# Designing a minibinder against an actinomycete N-acetyltransferase

The target is an N-acetyltransferase from Actinomycetes, possibly one domain of a larger protein. Its site combines a proline-rich stretch near the N-terminus, neighbouring strands and loops, and the charged face of a helix. The binder has 63 residues and presents two helices joined by a loop. All structures and outcomes here come from computational prediction, and real binding may differ.

Target sequence: MSAAAAPAPPPVVLAPMTDGHAEAVLEIYRLGIATGDATFETAPPSWDRFTATRLPEHRWVALDPDRGTVLGWVACGAVSDRCVYAGVVEHSVYVHPDARGRGVGRLLLRRLIDSTERAGIWTIQSGIFPENVASLALHRSCGFRTVGVRERLGRHHDRWRDVVLLERRSPTIA

Starting binder sequence: MSEERIEEFEEIVRDFERWLAFALRLYQERKKKGDPNPEEDFRENLEFIFEFFEDRVRRFFRQ

The binder's first helix lies against the target's strand around V13 and its loop around P65. The second helix reaches from the target's R111 and R118 to its prolines P9, P10 and P11. Each trial edits the binder and is compared with the best design so far.

## The second helix and the target's arginines

Trial 1 makes the edits E40P/N45S, and the variant underperforms in silico. In the starting binder, E40 rests against the target's R118, while N45 touches V13 and hydrogen-bonds to the backbone of L14. The variant cannot be placed reliably, so its contacts are unknown. Proline may disturb the helix and serine may be too short to reach the strand, but the two effects cannot be separated.

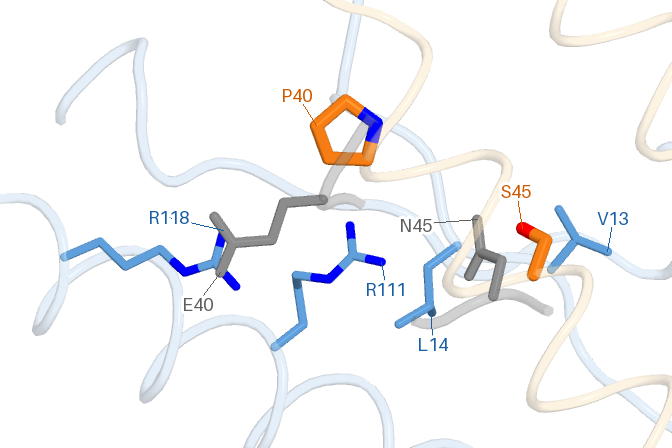
Binder edits E40P/N45S near target V13, L14, R111 and R118, with old side chains in gray, new ones in orange and target residues in blue. Here and below, any dashes link polar atoms that lie close in one sampled model; the discussion ignores those that don't recur across predictions.

Trial 2 tests D41H, and predicted binding is weaker. The binder's D41 forms salt bridges with the target's R111 and R118, which a mostly neutral histidine cannot reproduce. With no dependable model of the new complex, the most we can infer is that this particular design relies on those charge pairs.

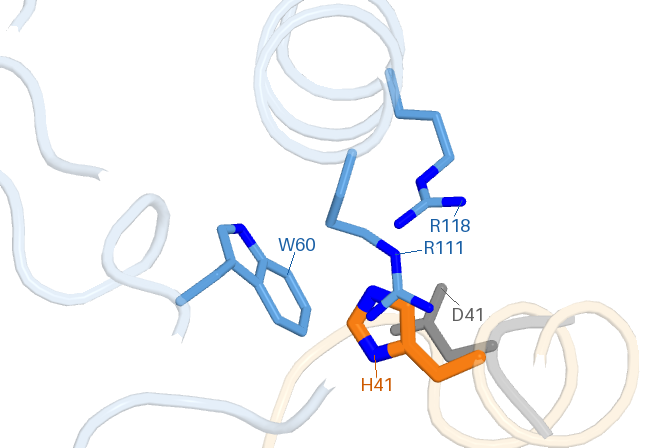
D41H laid onto the earlier design's pose, with target W60, R111 and R118.

## The aromatic contacts

In trial 3, W19Y leaves predicted binding about the same. The binder's tryptophan lies against the target's P10, P11 and P65 and donates a hydrogen bond to D66. Tyrosine also offers a ring and a donor, which may explain the tie, although its placement is uncertain. W19 stays.

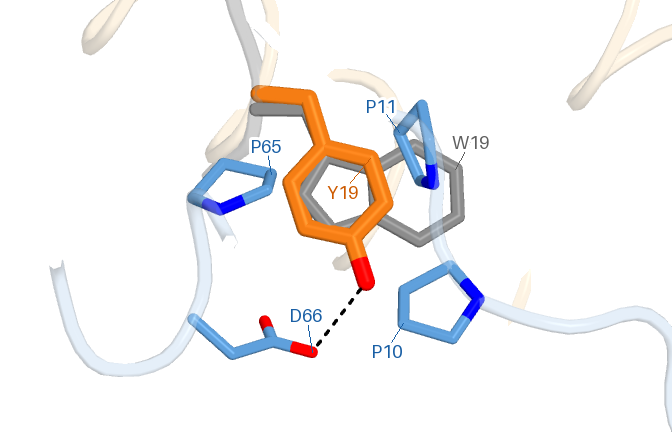
W19Y with target P10, P11, P65 and D66.

Trial 4, F52L, gives a predicted loss. The binder's F52 covers the target's A8, P9, P10 and P11. Flat aromatic rings stack well against prolines, and leucine plausibly offers a poorer surface, though the model settles on no clear arrangement for it.

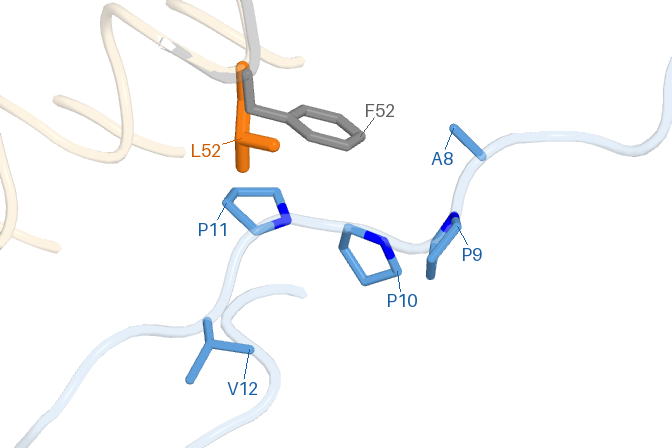
F52L laid onto the earlier design's pose, with target A8 and P9 to V12.

Trial 5 introduces F22L, which is inferior by the score. The binder's F22 sits among the target's V13, L63, P65 and G68. The variant's position is unresolved, but a smaller side chain probably fills this largely nonpolar patch less completely.

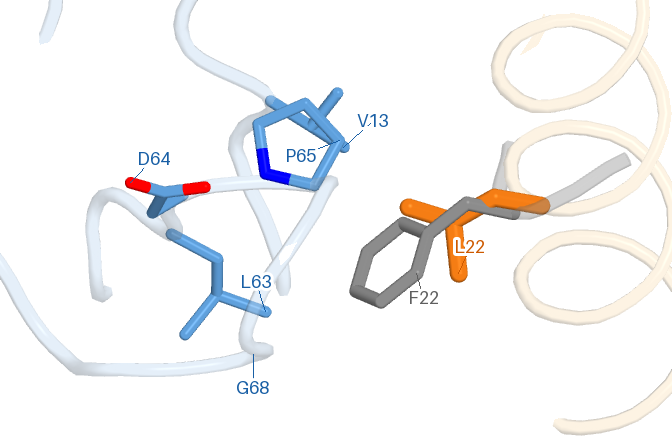
F22L laid onto the earlier design's pose, with target V13, L63, D64, P65 and G68.

## The charged helix face and the binder's loop

With E44Q, trial 6 outperforms the starting design in silico. The binder's E44 forms a salt bridge with the target's R111 but also lies near the negative D114. Q44 hydrogen-bonds to both. An amide can accept a bond from arginine and donate one to aspartate, so it likely relieves repulsion while preserving a useful contact. E44Q is carried forward.

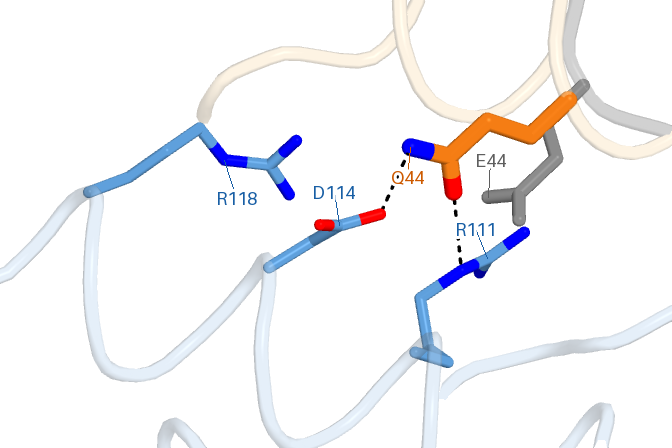
E44Q with target R111, D114 and R118.

Trial 7 combines D41Y/F52D and is expected to be a much weaker binder. D41 contacts the target's R111 and pairs with R118, while F52 covers P9 to P11. The edits remove a charge pair at one end of the helix and replace a proline-facing ring with a charge at the other. Either could be responsible, and the variant has no trustworthy placement.

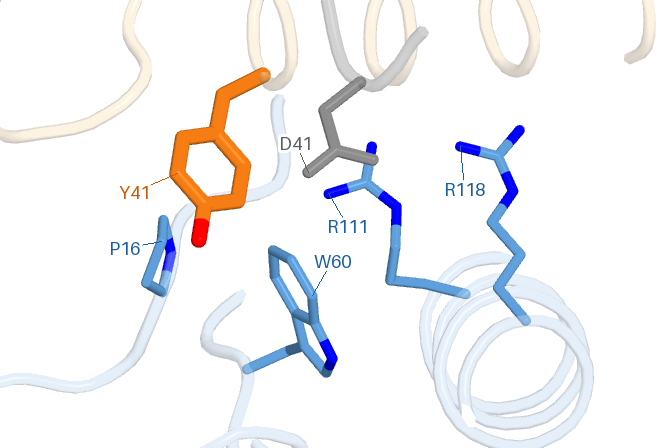
D41Y with target P16, W60, R111 and R118.

In trial 8, D35Y brings a large predicted loss. The binder's D35, in the loop, only grazes the target's P16, and the tyrosine variant yields no reliable complex. So small an original contact does not explain the result.

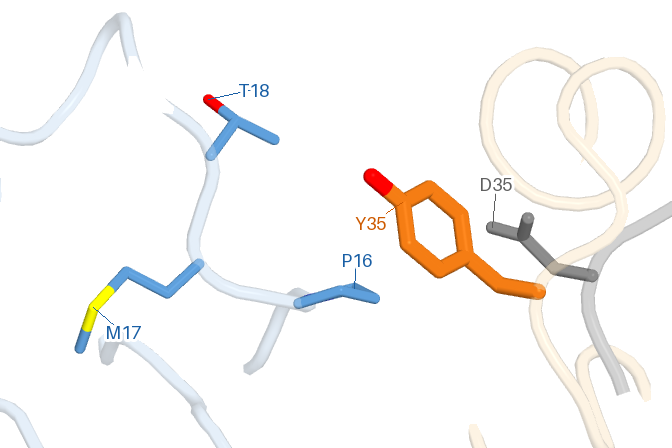
D35Y with target P16, M17 and T18.

Trial 9, E40W/N45W, underperforms badly in silico. The binder's E40 now just brushes the target's R118, but N45 touches V13 and hydrogen-bonds to both R111 and the L14 backbone. Tryptophan at position 45 would probably crowd this compact network. That remains a guess, since two residues change and the resulting geometry is uncertain.

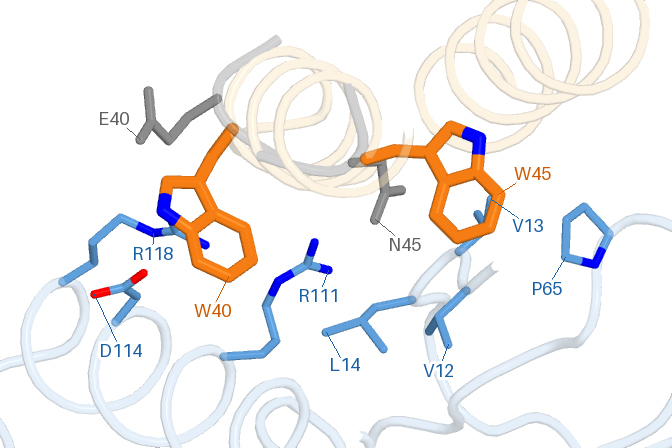
E40W/N45W laid onto the earlier design's pose, with target V12 to L14, P65, R111, D114 and R118.

## Along the target's strand and its borders

Trial 10 makes the edit L26V, and predicted binding is stronger. The binder's L26 contacts the target's A15, whereas V26 touches both A15 and V13. Nearby, binder A23 meets V13 and F22 regains contact with G68. The shorter side chain seems to let the first helix settle closer to the strand. L26V joins E44Q in the best design so far.

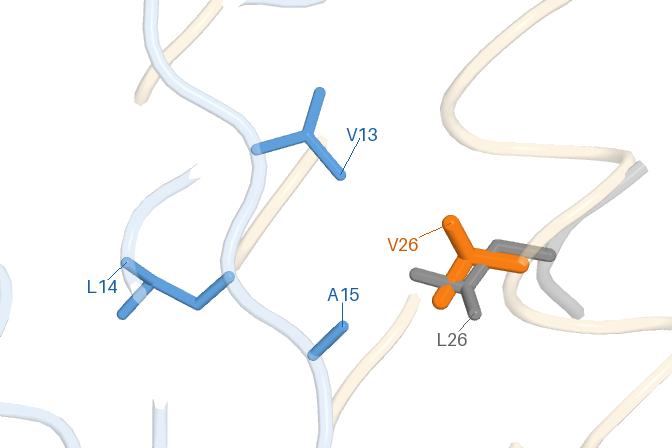
L26V with target V13, L14 and A15.

Trial 11 tries E40Q/N45Q and is far inferior by the score. Binder position 40, still at the fringe of the target's R118, loses its charge, and position 45 gains a methylene group. The model cannot place the variant with confidence. One reading is that the hydrogen bonds to the target's L14 and R111 need asparagine's exact reach, but E40Q may contribute too.

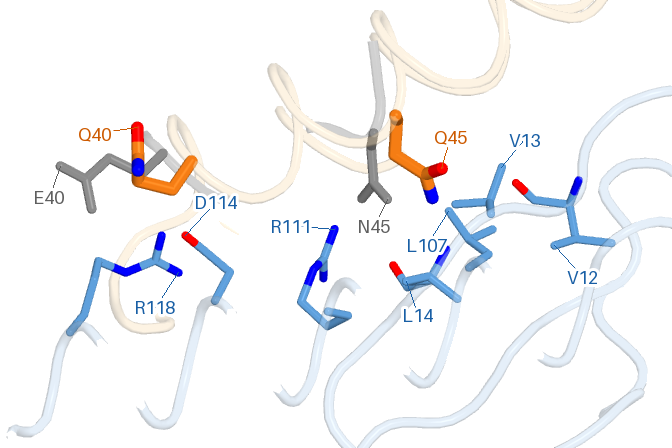
E40Q/N45Q with target V12 to L14, L107, R111, D114 and R118.

For N37V/Q44A in trial 12, predicted binding is much weaker. The binder's N37 lies against the target's R118, and Q44 links R111 with D114. Alanine cannot make those hydrogen bonds, and branched valine may alter the loop. No clear complex emerges to show which matters more.

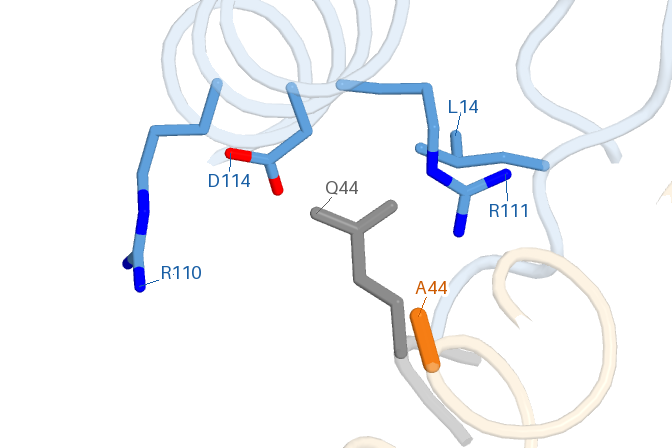
Q44A with target L14, R110, R111 and D114.

Trial 13, F22E, produces a large predicted loss. The binder's E22 still touches the target's V13 and P65 but gives up phenylalanine's contacts with L63 and G68, and binder A23 loses V13. A carboxylate is costly to bury without a partner. Together with F22L, this suggests that the patch needs both bulk and nonpolar character.

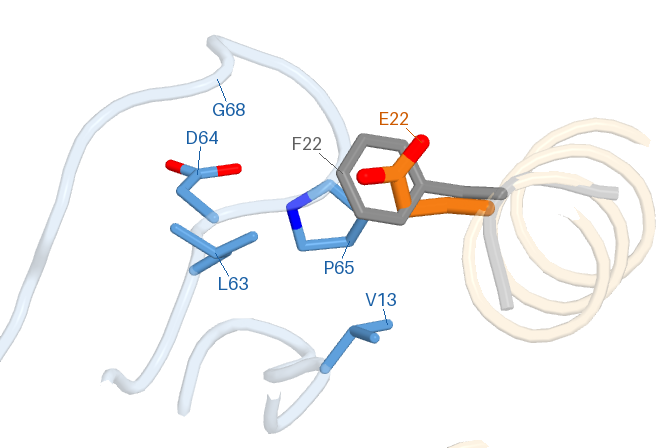
F22E with target V13, L63, D64, P65 and G68.

Trial 14 pairs F48M/D55S and underperforms in silico. The binder's M48 reaches the target's L14 and L107, just as F48 does. S55 loses the faint contact of D55 with the target's P9, and binder A23 again loses V13. Flexible methionine may fit less snugly than a ring, but these small changes do not identify the cause.

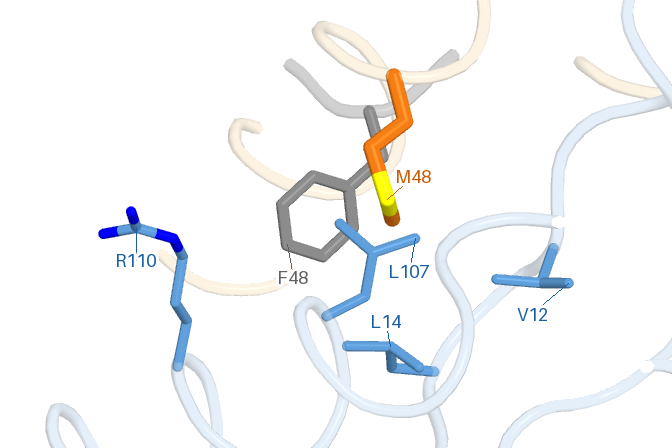
F48M with target V12, L14, L107 and R110.

In trial 15, V26T/I49V is expected to be a far weaker binder. The binder's V26 lies on the target's V13 and A15, while I49 only skims V13. Threonine puts a hydroxyl on a nonpolar surface, and valine shortens an already marginal contact. Both are possible costs, though the variant's placement is too uncertain to confirm either.

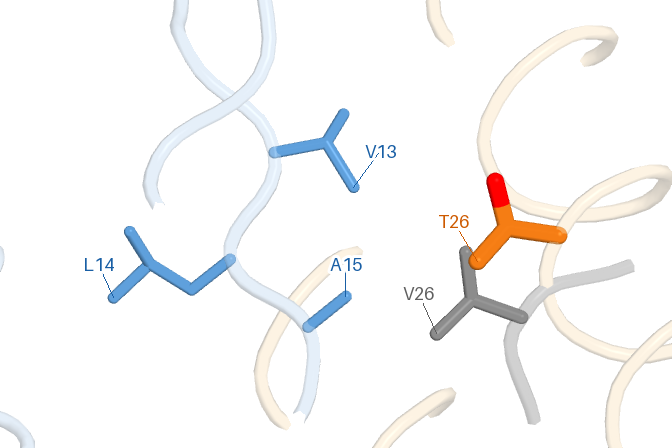
V26T with target V13, L14 and A15.

## Around the target's P16, W60 and R118

Trial 16 combines R30M/D35Y and gives a predicted gain. The binder's R30 lies against the target's P16 and W60, with its positive charge close to R111. M30 keeps both contacts without that repulsion, and Y35 rests on P16, which aspartate hardly reaches. Elsewhere, binder W19 gains contact with P10 and I49 with P11, while A23 loses V13 and N45 loses its bond to R111.

Both edits are carried forward. D35Y alone gives a large predicted loss in trial 8, so its effect may depend on M30 or on V26, neither of which is present there. R30M is never tested alone and cannot be given sole credit.

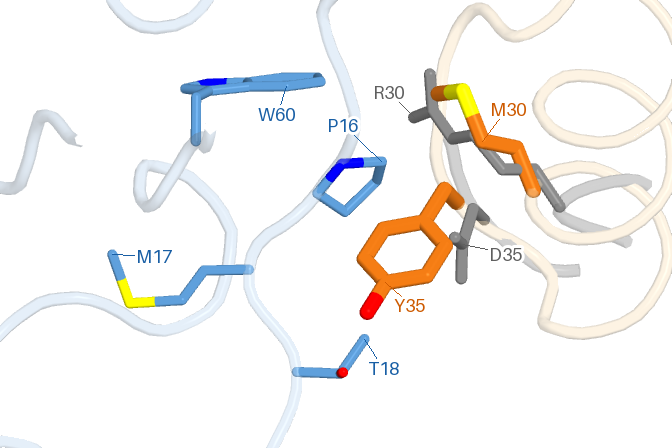
R30M/D35Y with target P16, M17, T18 and W60.

Trial 17 returns to D41H, which is superior by the score. Here the binder's D41 forms salt bridges with the target's R111 and R118 but also sits near the negative D114. H41 keeps contact with W60 and R111, giving up the salt bridges, a backbone hydrogen bond to R111 and the repulsion. Binder E40 now pairs with R118, and P36 meets the target's E57.

D41H is retained. The same edit underperforms in trial 2, which shows how much the surrounding sequence matters. In this background, E40 may compensate for the lost charge while the histidine ring suits the surface beside the target's W60.

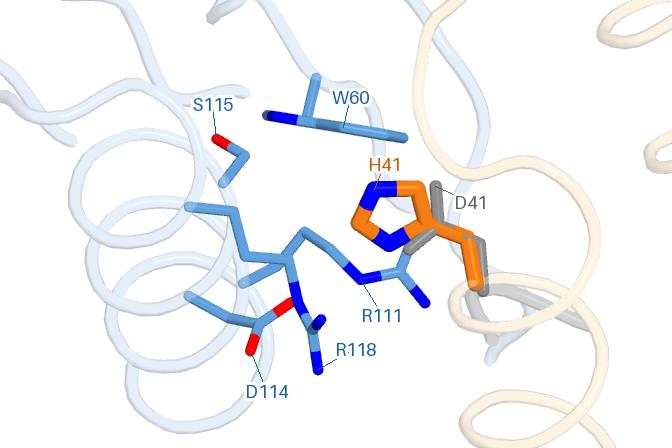
D41H with target W60, R111, D114, S115 and R118.

Trial 18 introduces N37G, and predicted binding is much weaker. The binder's N37 rests on the target's R118, which glycine scarcely touches. Binder E40 also stops packing against R118, W19 loses P10 and N45 loses its bond to R111, although V26 gains V13 and F52 gains P9. Removing the side chain may loosen the loop and shift the helices. N37 stays.

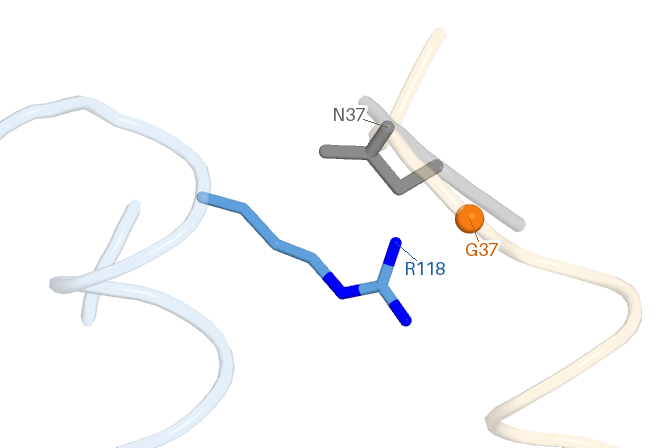
N37G with target R118.

## What the target wants from a binder

The best design overall comes from trial 17 and carries L26V/R30M/D35Y/D41H/E44Q. It far outperforms the starting design in silico, and its interface is modelled with confidence.

Final binder sequence: MSEERIEEFEEIVRDFERWLAFALRVYQEMKKKGYPNPEEHFRQNLEFIFEFFEDRVRRFFRQ

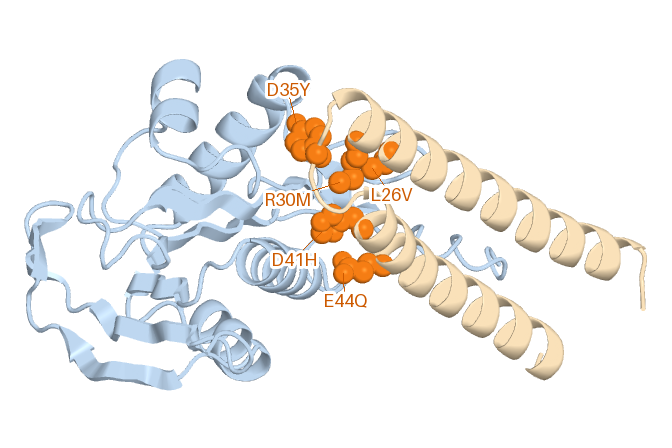
The whole final complex, with the target in pale blue, the binder in pale orange and side chains that differ from the start as orange spheres.

On the nonpolar surface, the predictions favor aromatic rings at binder positions 22 and 52, facing the target's V13/L63 patch and its prolines respectively. Leucine falls short at both, and glutamate at 22 brings a large predicted loss. Position 19 accepts tryptophan or, less certainly, tyrosine, while F48 is worth keeping against the target's L107. Position 26 favors compact valine over leucine beside the target's A15, and M30 and Y35 work as a pair around the target's P16.

On the charged surface, the predictions favor side chains that engage the target's arginines without placing a negative charge beside its D114. Binder Q44 bridges R111 and D114, N37 and E40 hold R118, and N45 bonds to R111 and the L14 backbone. Glycine at 37 is best avoided, and every joint replacement of E40 and N45 underperforms. H41 and Y35 are favored only in the later designs, so they should be reused together with the residues that accompany them there.